# Fitting a nanobody to an HxlR-type helix-turn-helix protein

A surface that mixes small, nonpolar and charged side chains poses a double problem: a binder must cover the nonpolar patches closely without leaving a buried charge unpaired. The site on this HTH hxlR-type domain-containing protein from Bacteroidota was such a surface, with alanines and leucines among lysines and glutamates along a helix and its neighbouring loops.

Target sequence: MKDISHRSTCPVSFSLDFFGDKWTLLIVRDMILKGYTTFGDFQQSDEGIATNILTDRLKMLEKYGFVIKYPLAGKARTGYCLTEKGISLIPVVIELAIWGSDSECTEGTLNVAPKIEKGKDAYIQQLKKELTATLEAKKLLIAK

Starting nanobody sequence: EVQLVESGGGLVQAGGSLRLSCVASGIDDKLGALAWYRQPPGNERDWVATIAEEEDVPADSVKGRFTVSRDNAKNTLYLQMNSLEPEDTATYYCWDLEQDIWGQGTLVTVSS

Co-folded model of the target and the binder:
């Protein structure tokens, strides 16, 4: 995996150096909105990510501190969990979902509109609270 | 293999209380990090609360009304639900974050 280099000092360009492909934010979406944790979980997403692409994107997310790996108890599998840095991407994913839902795209099984009717900021804060609790619990498991 | 079984659901009037149980069976001798989720009829699953060791973190919608506790001698996680509202009607699931497994769920119906 190559180190990410930056093309300019623009913050949008900087962000796209991590998330400017078709797959990386969908993996993050799955962790935020679907509770997915394992490689097998991510493979079952509707968009059909290829194994080699998924492997590469998870390695990048771990290398740059967006996720951590943890062992699943009593299993040979590993799980992935968003860090505080990864959790900070919640607003980005939600804004993409809002824009997509307002456009001509067909609604999928993941519909955020009912959640946002009570307020976007409240929904984002609730997601942050949930995922922060998950992260803290996972850290305790790793420390043992 | 570890299994989770929820129980204690039922029909209750608004303002009432109910206690749900999640019993873990299998090899491990104590509960780790667990969470309660709920799925309202025709809707997506919502987070209710997470507990690891002694500290619980409830969702804002249930804070002050729902309390999570556990009894390690019985390998059981509890969800005490007070001041129930019709919006609390859902199937309630427990999730073991260590094993990444879910229970089958228990239905709670809150009538007005």

Every complex described here was a model, and every binding outcome was computed from such models rather than measured. Residues are numbered sequentially along each chain, not by an antibody convention. Each variant was built on the baseline, the best design up to that point, and compared with it.

## CDR1 and CDR2 beside the target helix

The binder substitution A33→F in CDR1 made computed binding go down. The alanine had only grazed target A137, so a phenyl ring might have offered more nonpolar contact. The variant could not be placed reliably on the target, however, which left the cause unclear. The baseline was retained.

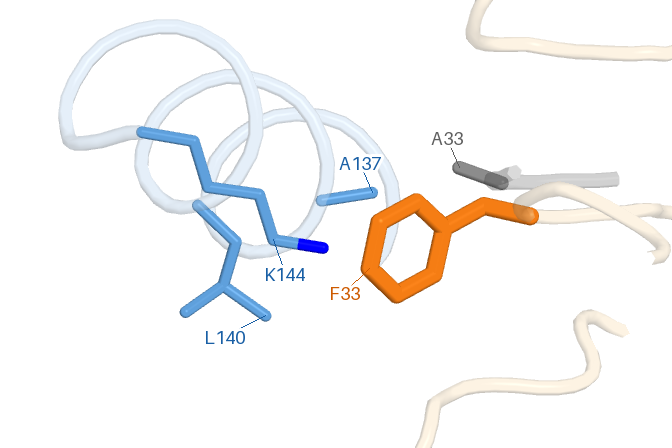
A33→F near target A137, L140 and K144, with the old side chain gray, the new one orange and target residues blue. Throughout, dashed lines are the polar contacts of just the one model drawn; a bond that most other predictions lack is treated as absent in the text.

Pairing A33→F with E53→D in CDR2 was predicted to be strongly deleterious. Binder E53 had rested against target L140. Aspartate keeps the charge on a shorter chain, with less hydrocarbon to offer a leucine, which may have added to the cost. No dependable model showed the new contacts, and the pair was dropped.

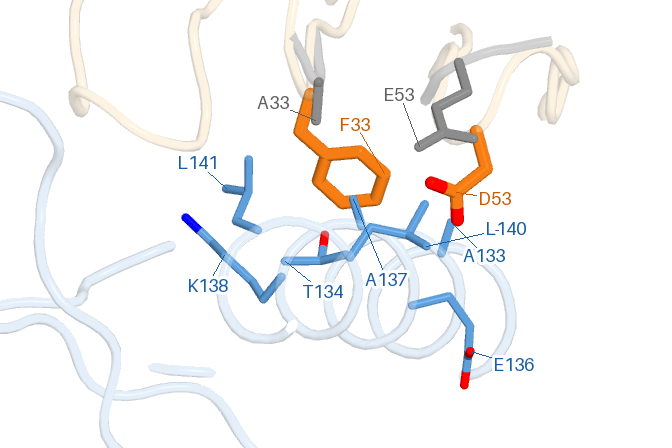
A33→F and E53→D laid onto the baseline pose, near target A137, L140 and L141.

## The helix contacts of CDR2 and CDR3

With L97→E in CDR3, computed binding fell sharply. The leucine had packed against target T134 and K138, with a backbone hydrogen bond to the latter. A nearby lysine can look like an invitation for an acid, but this position probably used the hydrocarbon part of that lysine, a poor partner for a carboxylate. The variant found no convincing placement and was set aside.

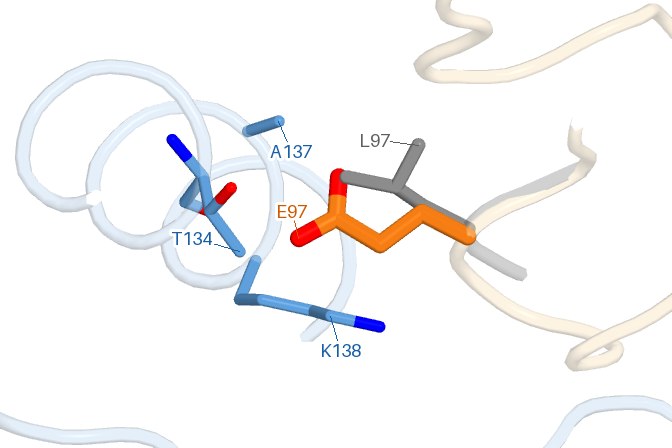
L97→E laid onto the baseline pose beside target T134, A137 and K138.

L97→I together with Q99→Y was also predicted to be highly deleterious. Isoleucine preserved the nonpolar character at binder position 97 but moved the branch nearer the backbone. Tyrosine replaced a glutamine that had touched target A73 and formed a backbone hydrogen bond with K75. The resulting complex was too uncertain to divide the blame, and neither change was kept.

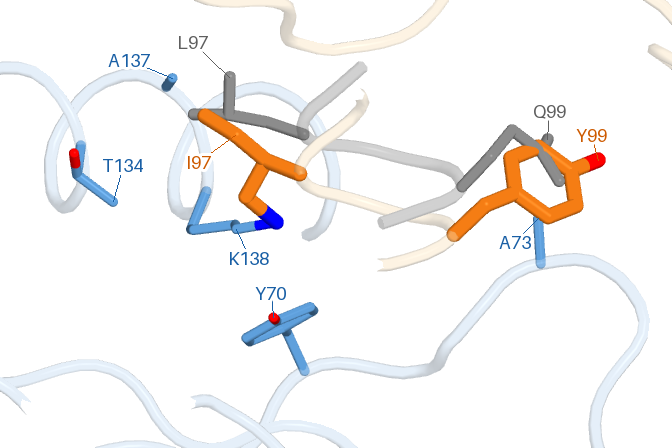
L97→I and Q99→Y with target Y70, A73, T134 and K138.

Computed binding dropped steeply after T50→E in CDR2. The compact threonine had sat against target A133, whose methyl group cannot compensate a charge. A longer, charged side chain plausibly fitted badly there, although the variant gave no trustworthy geometry to confirm this. Threonine stayed.

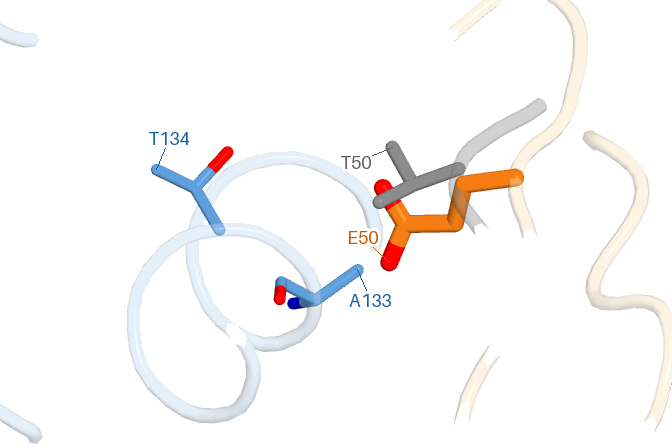
T50→E laid onto the baseline pose next to target A133 and T134.

The aromatic pair L97→Y and Q99→F was predicted to be severely deleterious. Rings replaced both the leucine on target T134 and K138 and the glutamine by target A73. Tyrosine may have been too bulky against the helix, but the binding mode was unresolved and either substitution could have contributed. The baseline stood.

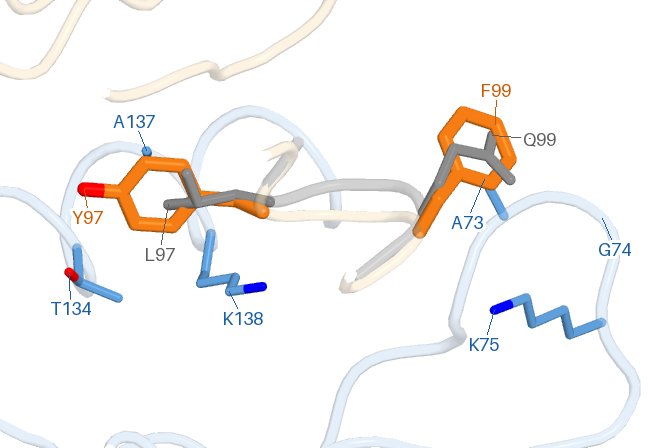
L97→Y and Q99→F laid onto the baseline pose, near target A73, K75, T134 and K138.

Combining T50→N with E98→L sent computed binding far down. Asparagine removed the threonine methyl group at the binder position facing target A133. Leucine replaced a CDR3 glutamate that had packed on target L141 and shared a backbone-to-backbone hydrogen bond with A73. Although leucine might suit L141, no credible complex emerged, and the pair was discarded with its effects unseparated.

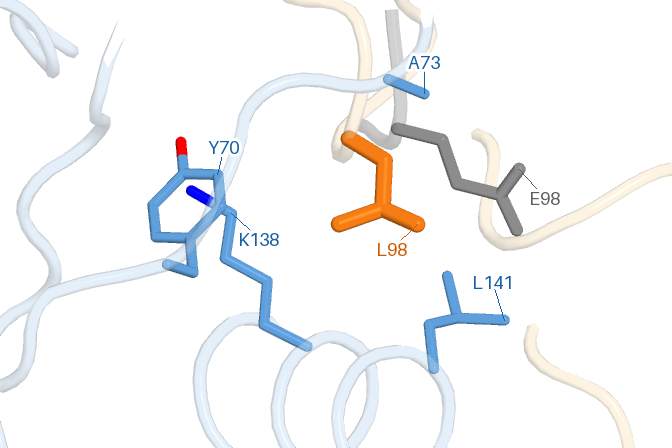
E98→L among target Y70, A73, K138 and L141.

P58→I with L97→V likewise brought a large fall in computed binding. Binder P58 had made a backbone hydrogen bond to target K129, and its ring may have held that stretch of backbone in shape. Valine shortened the side chain reaching toward target T134 and K138. Either could have loosened the fit, but the modelled position was unreliable, and both original residues remained.

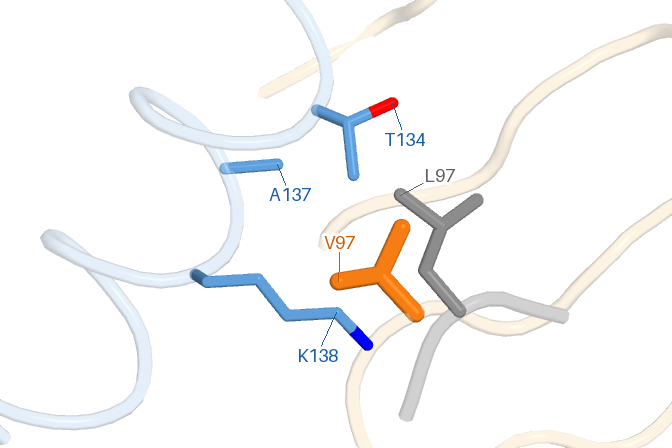
L97→V facing target T134, A137 and K138.

## The helix end and the neighbouring loop

When A33→F was joined by E53→L, computed binding went up. Where alanine had barely reached target A137, binder F33 lay against A137, L140 and L141, a nonpolar patch well suited to a phenyl ring. L53 only brushed target L140, and binder D60 lost its backbone hydrogen bond to target Q126.

Since F33 had been unfavorable beside either glutamate or aspartate at position 53, the leucine made the difference in this setting. Its own contact was slight, so removing a nearby acid may have allowed the ring to settle. L53 was not tested alone, and both substitutions entered the baseline.

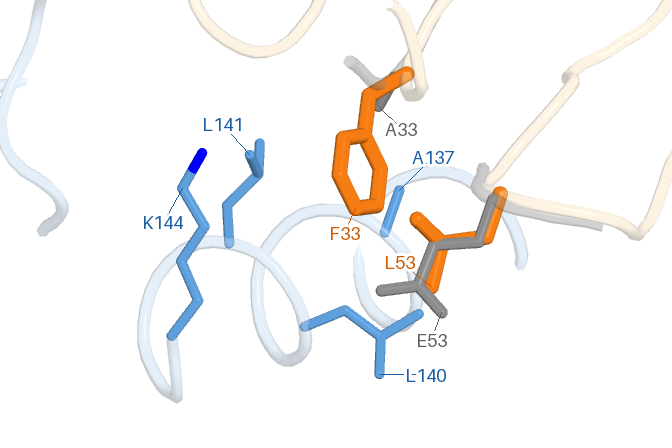
A33→F and E53→L with target A137, L140, L141 and K144.

E55→K combined with Q99→Y was predicted to be beneficial. Binder position 55 made no lasting target contact with either side chain. The tyrosine extended the glutamine's packing from target A73 to G74, small residues that a flat ring can approach closely, and added a backbone hydrogen bond to R77. Elsewhere, binder L97 regained packing on target K138, E98 recovered its backbone bond with target A73, and D100 gained a salt bridge to target R77.

These contacts suggested a better-seated CDR3, although a longer-range effect of the charge reversal could not be excluded. They also hinted that isoleucine had been the difficulty in the earlier L97→I, Q99→Y variant. Both substitutions were carried forward.

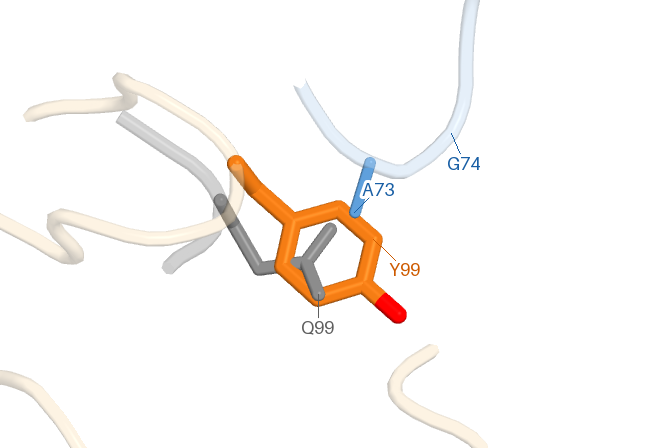
Q99→Y beside target A73 and G74.

## The CDR3 acids and the helix-facing side chains

Introducing E98→W and D100→L was predicted to be strongly deleterious. In the baseline, binder E98 packed on target A73 and L141 and formed a salt bridge with K144. Binder D100 hydrogen-bonded to target T37, touched L72 and paired with R77, despite lying near the like-charged D41.

The variant bound in a different place in the model. Its W98 met target R29, L33 and A97 and made a backbone hydrogen bond to S101, while its L100 met target S101 and D102. Losing both acids probably removed interactions that had specified the original orientation. The variant was not adopted.

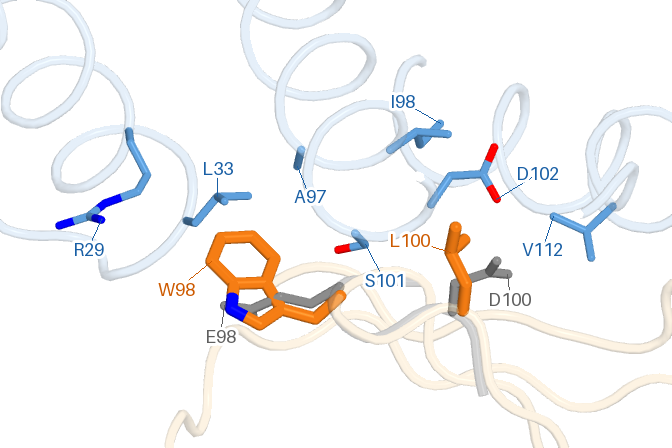
E98→W and D100→L, with the old binder laid onto the new pose, near target R29, L33, A97, S101 and D102.

F33→L lowered computed binding. The binder leucine still reached target A137 and L141 but no longer L140, and the salt bridge from binder D100 to target R77 also disappeared. This single substitution suggested that the breadth of the ring mattered as well as its hydrophobicity. F33 was kept.

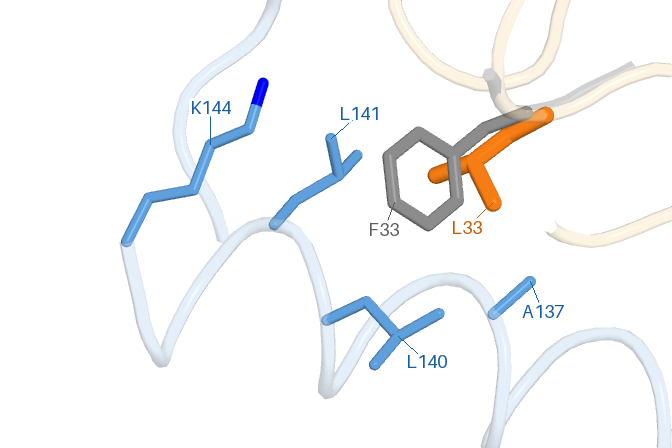
F33→L against target A137, L140, L141 and K144.

Computed binding went down markedly with E98→I and D100→M. Binder I98 retained only the packing on target L141, and M100 merely rested on target T37. The salt bridges to target K144 and R77 and the hydrogen bonds to A73 and T37 were gone. Binder L97 and Y99 also lost their packing on target K138 and G74, respectively. Nonpolar contact apparently could not replace the polar network, and the acids were retained.

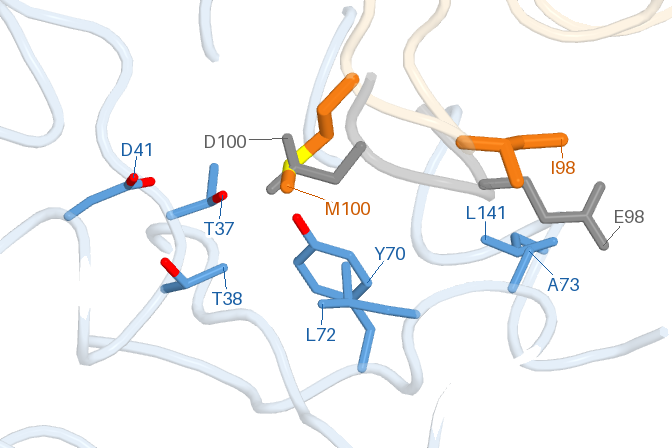
E98→I and D100→M near target T37, D41, L72, A73 and L141.

The substitutions V57→A and D100→I were together predicted to be highly deleterious. Alanine trimmed a binder valine that had covered target K129 and A133, while isoleucine could offer neither the hydrogen bond to target T37 nor the charge for R77. Both losses were plausible causes, but the variant had no well-defined placement and was left behind.

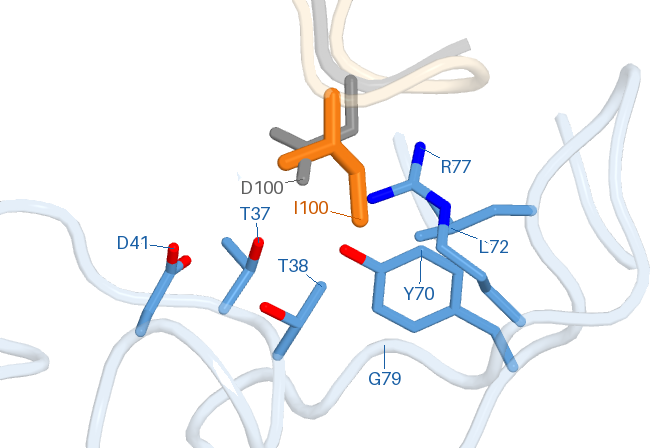
D100→I laid onto the baseline pose among target T37, D41, L72 and R77.

A52→F with Y99→V produced a large decline in computed binding. Binder A52 had packed directly on target A137, and such a close approach of two alanines probably left little room for a ring. Valine meanwhile removed the aromatic surface over target A73 and G74. Without a reliable complex, the two effects could not be distinguished, and the baseline was unchanged.

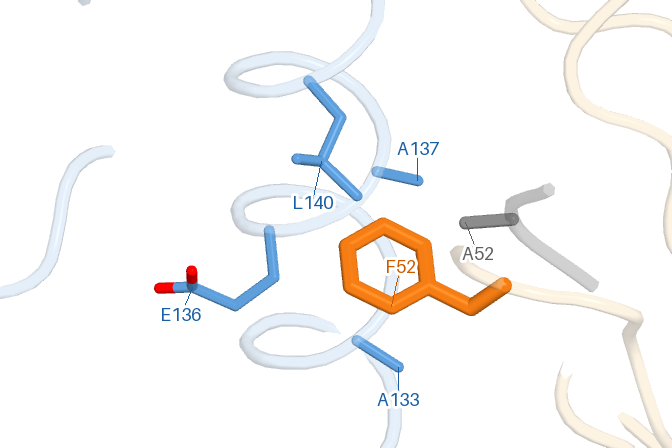
A52→F laid onto the baseline pose near target A133, E136, A137 and L140.

With D100→E, computed binding rose. The binder glutamate kept the hydrogen bond to target T37 and the packing on L72, added a hydrogen bond to Y70, and packed against both T37 and Y70. Its salt bridge went to target K138 instead of R77, and its charge was no longer close to D41. The extra methylene apparently carried the same charge to better partners.

This seemed to outweigh the loss of binder L97's packing on target K138, E98's backbone bond with target A73, and Y99's contact with target G74. The substitution was kept.

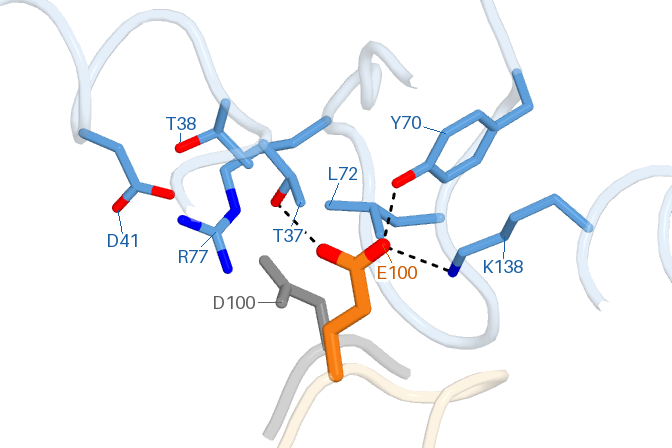
D100→E among target T37, D41, Y70, R77 and K138.

## What the predictions favor at this site

The best design overall carried A33→F, E53→L, E55→K, Q99→Y and D100→E. Its computed binding was far above that of the starting nanobody, and its interface was modelled with confidence.

Final nanobody sequence: EVQLVESGGGLVQAGGSLRLSCVASGIDDKLGFLAWYRQPPGNERDWVATIALEKDVPADSVKGRFTVSRDNAKNTLYLQMNSLEPEDTATYYCWDLEYEIWGQGTLVTVSS

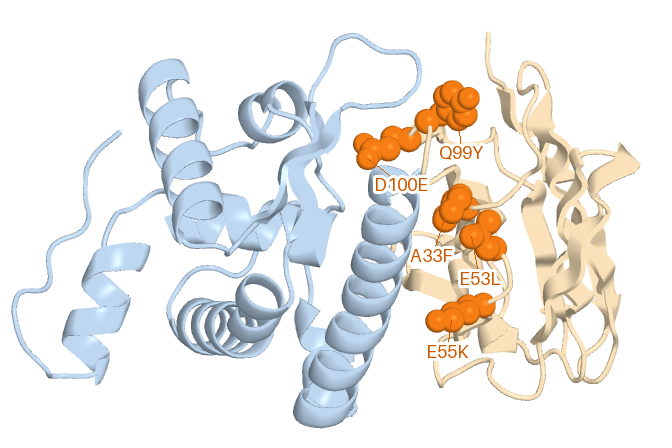
The whole final complex, with the target pale blue, the binder pale orange and side chains that differ from the start as orange spheres.

Along the target helix, the predictions favored a broad aromatic ring at binder position 33 over target A137, L140 and L141, accompanied by leucine rather than an acid at 53. They favored keeping the compact binder residues T50 and V57 against target A133, A52 against target A137, and L97 against target T134. Beside the loop, the preferred CDR3 placed Y99 on target A73 between two glutamates: E98 paired with target K144, and E100 reached target T37, Y70 and K138.

The framework supplied contacts that were never varied, with binder Y37 and W47 on target E130 and its surroundings, and binder D46 and D60 paired with target K115 and K129. The modelled outcomes argued against acids at binder positions 50 and 97 and, less directly because those changes came in pairs, against other shapes at 97, bulk at 52 and nonpolar replacements for the CDR3 acids.